Student: The target is a Fis family transcriptional regulator from Caballeronia sordidicola, possibly just one domain of it, and the binder is a nanobody.

Target: MSLQYHIALEALRLSRGYASAAQSLAEVMITVFFLVDAGYGEISREMFSATEVVIAECFEKGRGQNEWSLDVHGYEAFAALVNLHDQQLRRAPLTEILRAKDRLQAFMDGKKI

Starting design: QVQLQESGGGLVQPGGSLRLSCIASGRTLLLDEMGWFRQVPGKERTFVSGIYLASGRTYYVNSVKGRFTISRDRAKNTVYLQMNSLKPEDTAVYYCAAKYILVPNPYWGQGTQVTVSS

This is the structural model for those sequences.
Amino acid sequence: MSLQYHIALEALRLSRGYASAAQSLAEVMITVFFLVDAGYGEISREMFSATEVVIAECFEKGRGQNEWSLDVHGYEAFAALVNLHDQQLRRAPLTEILRAKDRLQAFMDGKKI
Amino acid sequence: QVQLQESGGGLVQPGGSLRLSCIASGRTLLLDEMGWFRQVPGKERTFVSGIYLASGRTYYVNSVKGRFTISRDRAKNTVYLQMNSLKPEDTAVYYCAAKYILVPNPYWGQGTQVTVSS
């Protein structure tokens, strides 16, 4: 169970979110992508692209206006994403979950390899 | 990792126009915003214009408003800076910048020289 992502999602829905909540959702989005790439779960290009747009707009609003929130549309998109991640955590071997987390950290560190 | 390739710089007379291009290649998913900075020798890099890639909202430093227009072509992963009514004080090396969601430091291109002189 990925409780931290469900908490971040609810904070953003209630307009009580912070940058850290939006950051958690961006991190889970990327982790879901890496685990799908590794063969765990499926996500359509349309759904993934929608979540990219949602989180990019959330960051734009948050950085510009210090207002960290999701509308109903964004909440529903990320709720589906977090539910997919819960399924990935039940099915993927620990080694693949750790590999996906390592890939996320490398991405966040700006590594060129 | 994104790679940024600028083009379109050159020598132009005051009042003239140039169009800069920046092509993003490599890993372009999750790019949040792109923009332009400029640098005069001996001074630090200063902001010129930016664009949020998802919404398309643009923003500018005051000294270029009304003269410069930033735009994007999402299909080509390209950002443009149309520079009109150029002045000698616009002379600088112009750098394309790109920032990913979650990555604190931007990635930079190599820069393109813009020179405005009679």

How does the nanobody sit?

Tutor: All structures and outcomes here are computed predictions, with nothing measured in an assay. Numbering runs sequentially along each chain, and mutations are always in the binder. CDR1 lies against the target's I30, E52 and F107, and its D32 and E33 form salt bridges with target R63. CDR2 gathers around target E60, while CDR3 covers a largely nonpolar patch including the target's A26, F59, F107 and M108.

Student: Tell me whether I101L leaves the binder binding better or worse than the starting design.

Tutor: Better, by prediction, so it becomes the parent sequence. In CDR3, isoleucine touches the target's A56 and F59, while leucine keeps only F59. Neighbouring binder L102 also shifts from target E27 to F59. Leucine's different branching may suit that aromatic ring, but the contacts don't clearly explain the gain.

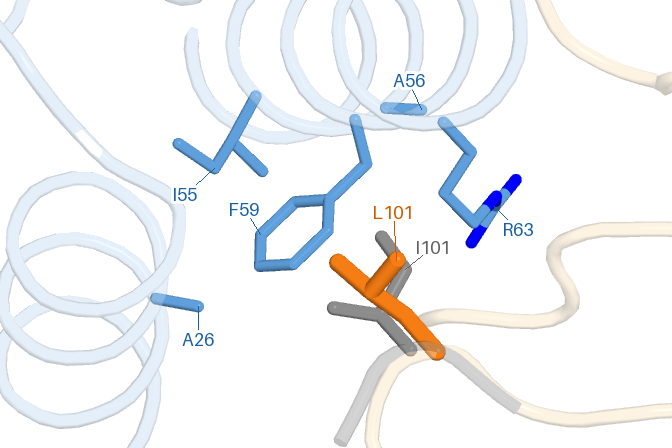
I101L near target A56 and F59, with the old side chain gray, the new one orange and target residues blue. Throughout, dashed lines are the polar contacts of just the one model drawn; the text counts only contacts that most of the models share.

Student: What happens to binding in the S55D variant?

Tutor: It likely drops sharply. The CDR2 serine hydrogen-bonds to target E60, and with aspartate the binder has no reliable placement. A negative charge beside that glutamate plausibly swaps attraction for repulsion.

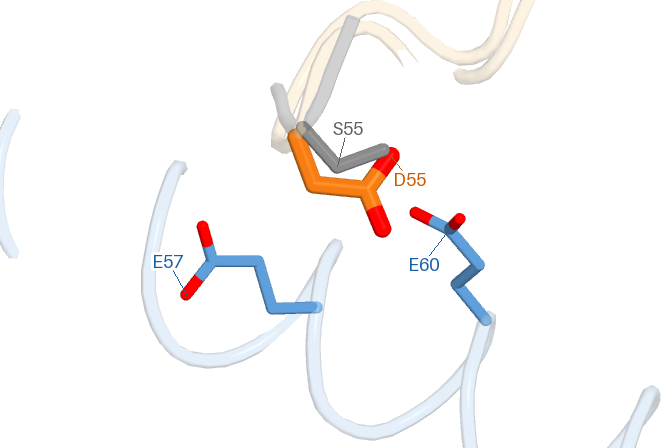
S55D laid onto the parent's pose, with target E57 and E60.

Student: Up, down, or flat: binding after S55G/L101N?

Tutor: Far down, as modelled, with no dependable pose. Glycine removes the hydroxyl that bonds to target E60, and asparagine puts a polar amide where leucine meets target F59. Either could be responsible.

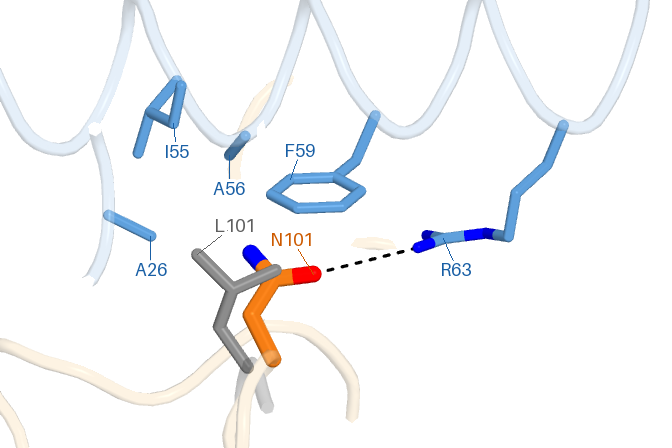
L101N with target I55, A56 and F59.

Student: How does S55Y/L101F alter the way the binder recognises the target?

Tutor: Predicted recognition worsens greatly, and the binder's position becomes uncertain. Large rings replace both the serine at target E60 and the leucine at target F59. Crowding is plausible, though I can't say at which site.

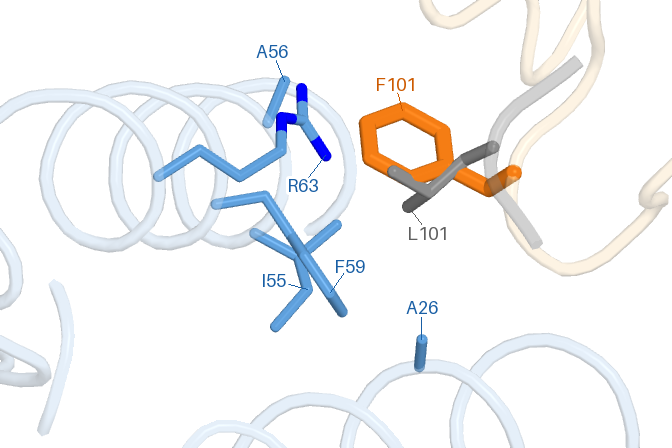
L101F beside target A56 and F59.

Student: Is the A54S/S55N variant worse at binding than the parent sequence?

Tutor: Yes, it is predicted to be much worse, with no convincing arrangement. The parent's A54 rests on target V53, and serine makes that spot more polar. Asparagine can donate a hydrogen bond, but may not reach target E60 at serine's angle. The effects can't be separated.

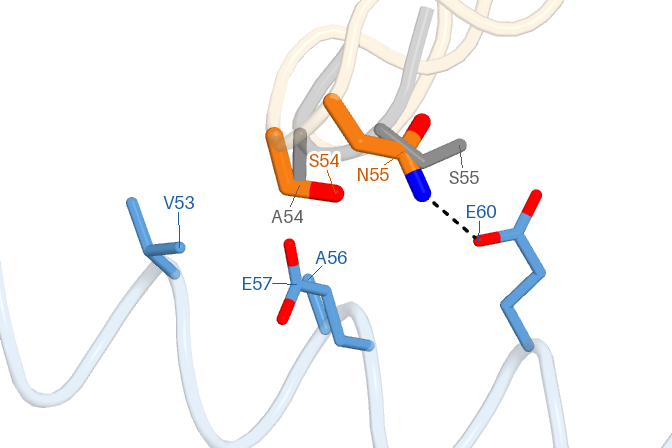
A54S/S55N with target V53, E57 and E60.

Student: Does binding get worse or better with Y52W/Y107M?

Tutor: Worse, most likely, and the pose is unresolved. In the parent, Y52 of CDR2 leans on target E60, and Y107 of CDR3 hydrogen-bonds to the backbone of target G110. Tryptophan adds bulk and methionine lacks a hydroxyl, so both are suspects.

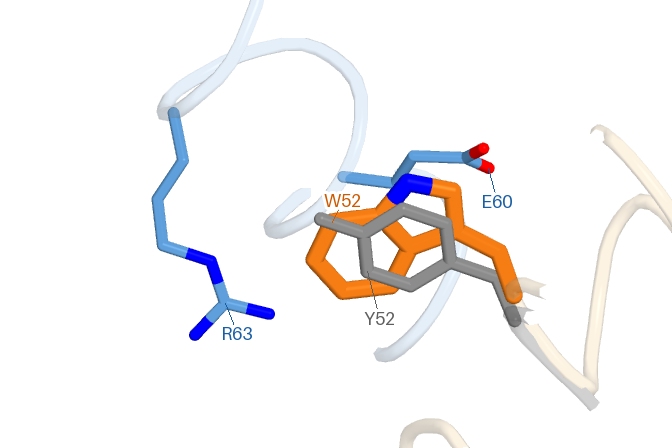
Y52W next to target E60 and R63.

Student: Tell me whether Y52G leaves binding better or worse.

Tutor: Worse, in the prediction, again without a trustworthy pose. Glycine removes the whole ring that lies against target E60. As this is a lone mutation, it suggests the tyrosine helps seat CDR2.

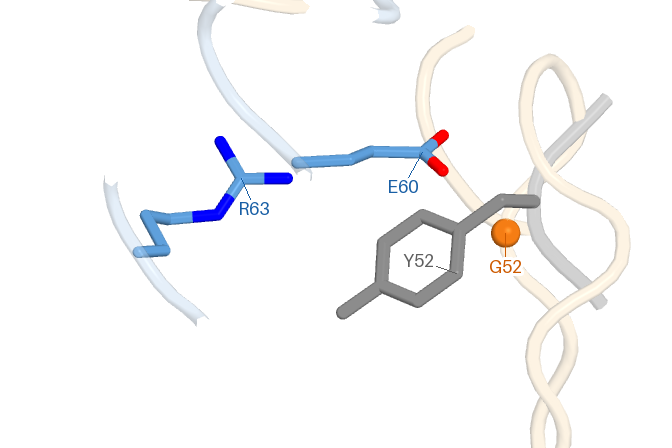
Y52G with target E60 and R63.

Student: What happens to binding with Y52W/L102G?

Tutor: It likely falls a long way, with no clear docking position. Besides enlarging the ring at target E60, this strips out a CDR3 leucine that touches the target's A26, F59 and M108. An unfilled nonpolar patch could be costly, but the tryptophan may contribute too.

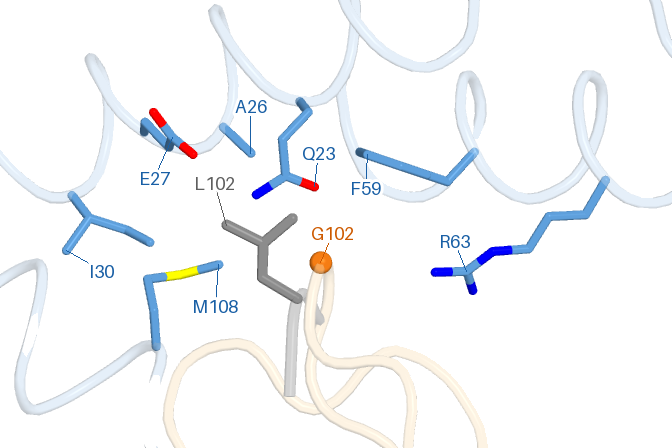
L102G among target A26, F59 and M108.

Student: Up, down, or flat after R27Y/L30M?

Tutor: Up, as computed, and this is the new parent sequence. Both lie in CDR1. The parent's R27 touches target I113, and tyrosine keeps that while also reaching target F107. Methionine retains leucine's contacts with the target's M29, I30 and F107 and its backbone hydrogen bond to target E52, but no longer presses against that glutamate. The pair may better match a nonpolar surface, though neither earns credit alone.

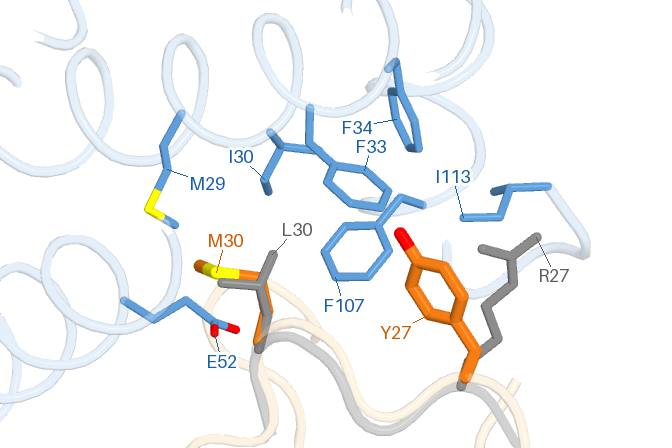
R27Y/L30M with target M29, I30, E52, F107 and I113.

Student: How does L29M/Y100F alter recognition?

Tutor: Predicted recognition improves greatly, so both join the parent sequence. Binder L29 touches the target's F33, F48 and E52. Methionine leaves the glutamate and nestles among the target's I30, F33, F34, F48 and F107, where a flexible, sulfur-containing chain plausibly suits the rings. In CDR3, phenylalanine meets target I113, whereas tyrosine met target F107.

Elsewhere, binder Y27 loses target F107, binder V2 reaches target I113, and binder T28 gains contact with target F33 and a backbone-to-backbone hydrogen bond with I113. The gain belongs to the pair and may owe much to this rearrangement.

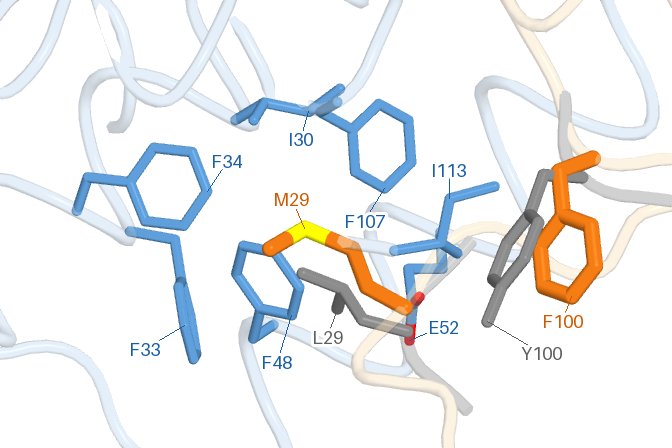
L29M/Y100F with target F33, F34, F48, F107 and I113.

Student: Is L101I/V103W worse at binding than the parent sequence?

Tutor: Yes, far worse by prediction. Isoleucine keeps leucine's present contacts with the target's I55, A56 and F59, and adds a backbone hydrogen bond to target R63. Tryptophan retains valine's contact with target F107 but trades I113 for D109 and G110. Binder V2 and T28 also lose target I113, so the bulky ring may be displacing the target's tail.

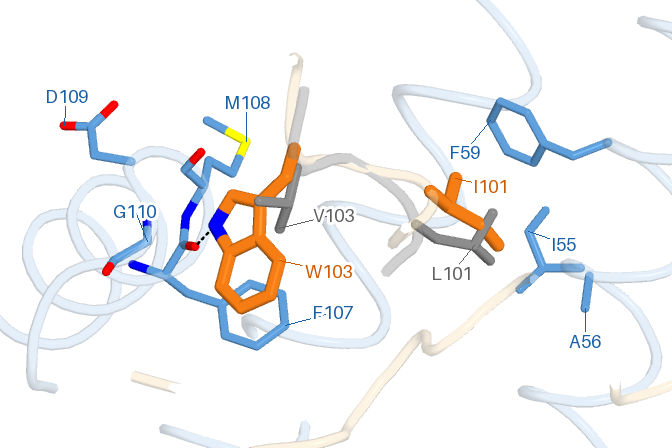
L101I/V103W with target F59, F107, D109 and G110.

Student: Can you tell me whether binding gets worse or better with Y52R/P104R?

Tutor: Much worse, most likely. Arginine at 52 still touches target E60, but brings positive charge close to target R63. Position 104 in CDR3 only grazes target M108 with either side chain. The binder's V2 and T28 contacts disappear too. Repulsion is a candidate, though the pair leaves the cause open.

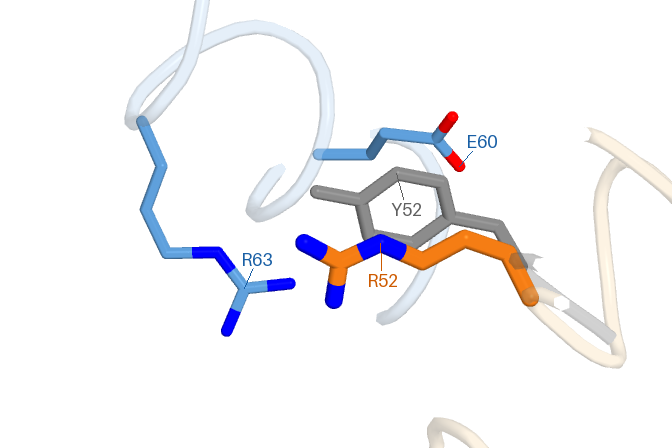
Y52R near target E60 and R63.

Student: Tell me whether A54M/L102D leaves binding better or worse.

Tutor: Far worse, as predicted, and no credible pose emerges. Methionine may crowd target V53, where alanine fits. Aspartate replaces a leucine lying against the target's Q23, A26, E27 and M108, putting negative charge near a glutamate and nonpolar groups. Either change could do the damage.

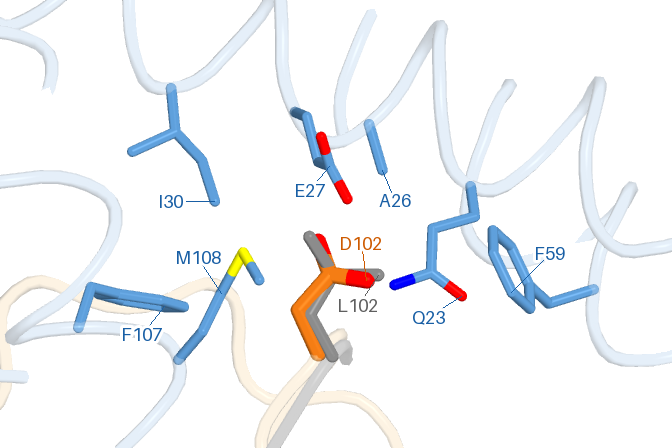
L102D laid onto the parent's pose, with target Q23, A26, E27 and M108.

Student: What happens to binding with Y52R alone?

Tutor: It likely goes steeply down, so the loss doesn't require P104R. Arginine keeps tyrosine's contact with target E60 but again approaches the like charge of target R63. Binder F100 gains target F107, while binder V2 and T28 lose their hold. Together with the glycine result, this suggests the site prefers a neutral ring.

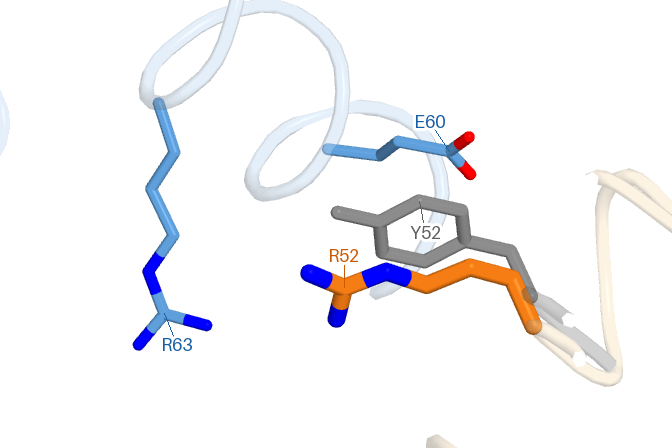
Y52R alone, with target E60 and R63.

Student: Up, down, or flat after L101I alone?

Tutor: About flat, as modelled, so the parent keeps leucine. Both side chains touch the target's I55, A56 and F59, and the variant adds a salt bridge from binder E33 to target R63 without evident benefit. Leucine's earlier advantage thus seems to depend on context. It also points to V103W as the main problem in L101I/V103W.

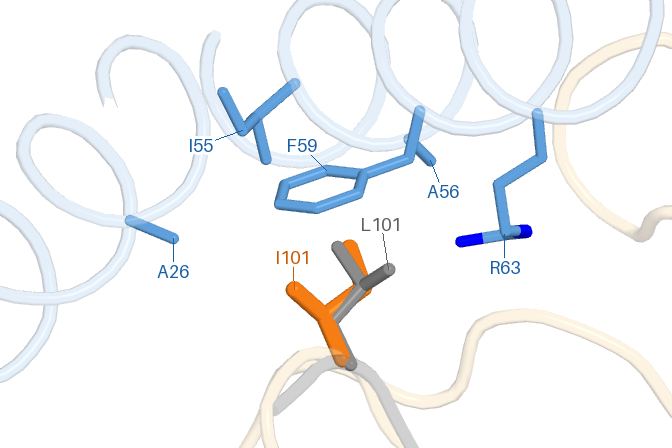
L101I beside target I55, A56 and F59.

Student: How does A54D alter recognition?

Tutor: Recognition is expected to worsen severely, and the binder finds no definite position. Alanine's methyl group sits against target V53. Aspartate brings a charge to that nonpolar contact, on a helix that also carries the acidic E57 and E60. Considering the serine and methionine variants too, small and nonpolar looks safest.

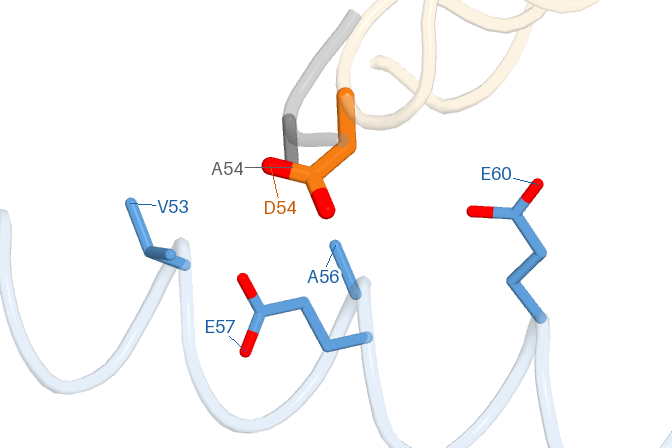
A54D with target V53, E57 and E60.

Student: Is Y27V/M30N worse at binding than the parent sequence?

Tutor: Yes, computed binding is much worse. Valine loses tyrosine's contact with target I113 and finds no lasting replacement. Asparagine keeps the backbone bond to target E52 and adds a side-chain one, but gives up methionine's contacts with the target's M29, I30, I55 and F107. Binder V2 and T28 let go as well, although binder R57 settles against target E60 and binder F100 against target F107. The polar gain apparently can't repay the lost packing.

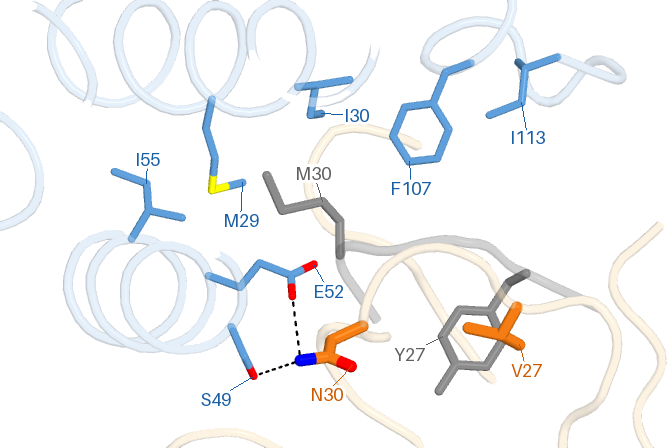
Y27V/M30N with target I30, E52, F107 and I113.

Student: Does binding get worse or better with T28N/S55G?

Tutor: Much worse, most likely. The CDR1 threonine touches target F33 and hydrogen-bonds to the backbone of target I113 through both its own backbone and its hydroxyl. Asparagine merely brushes the target's E52 and I113. Glycine bonds to target E60 through its backbone in place of serine's side chain, and binder A54 gains target A56. Losing threonine's grip may matter, but S55G could share the blame.

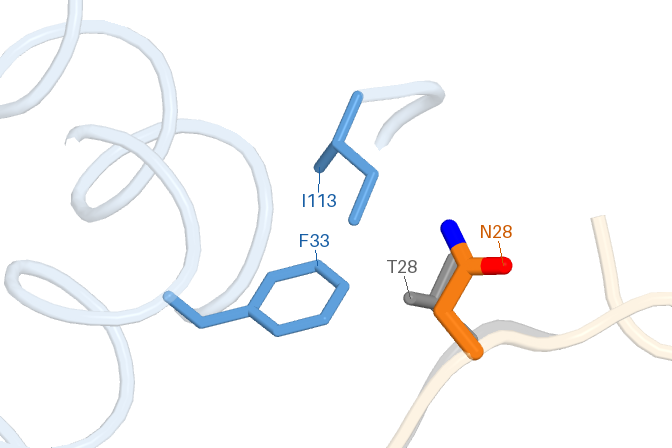
T28N with target F33 and I113.

Student: Which design comes out best overall?

Tutor: The one carrying R27Y/L29M/L30M/Y100F/I101L. It is predicted to bind far better than the starting design, with a confidently modelled interface.

Final design: QVQLQESGGGLVQPGGSLRLSCIASGYTMMLDEMGWFRQVPGKERTFVSGIYLASGRTYYVNSVKGRFTISRDRAKNTVYLQMNSLKPEDTAVYYCAAKFLLVPNPYWGQGTQVTVSS

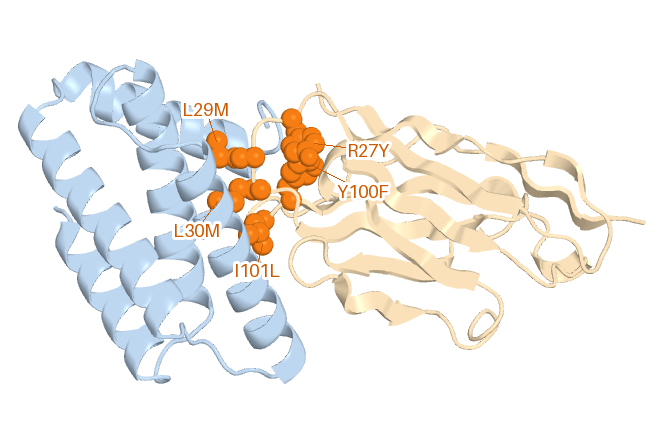
The whole final complex, with the target pale blue, the binder pale orange and side chains that differ from the start as orange spheres.

Student: So what does this target want from a binder?

Tutor: The predictions favor nonpolar coverage from CDR1 and CDR3. Binder M29 and M30 supply flexible chains for the target's cluster of I30, F33, F34, F48 and F107. Binder V2, Y27, F100 and V103 surround target I113, while binder T28 hydrogen-bonds to its backbone, a bond lost in several weaker variants. Binder position 101 takes leucine or isoleucine against target F59, and binder L102 covers the target's A26 and M108.

In CDR2, they favor a small alanine at 54 against target V53, with tyrosine at 52, serine at 55 and arginine at 57 around target E60. Binder D32 pairs with target R63.

They disfavor negative charge at binder positions 54 and 55, arginine or glycine at 52, and probably a bulky ring at 103. Polar replacements at 30, 101 and 102 also look unpromising, though those appear only alongside other mutations.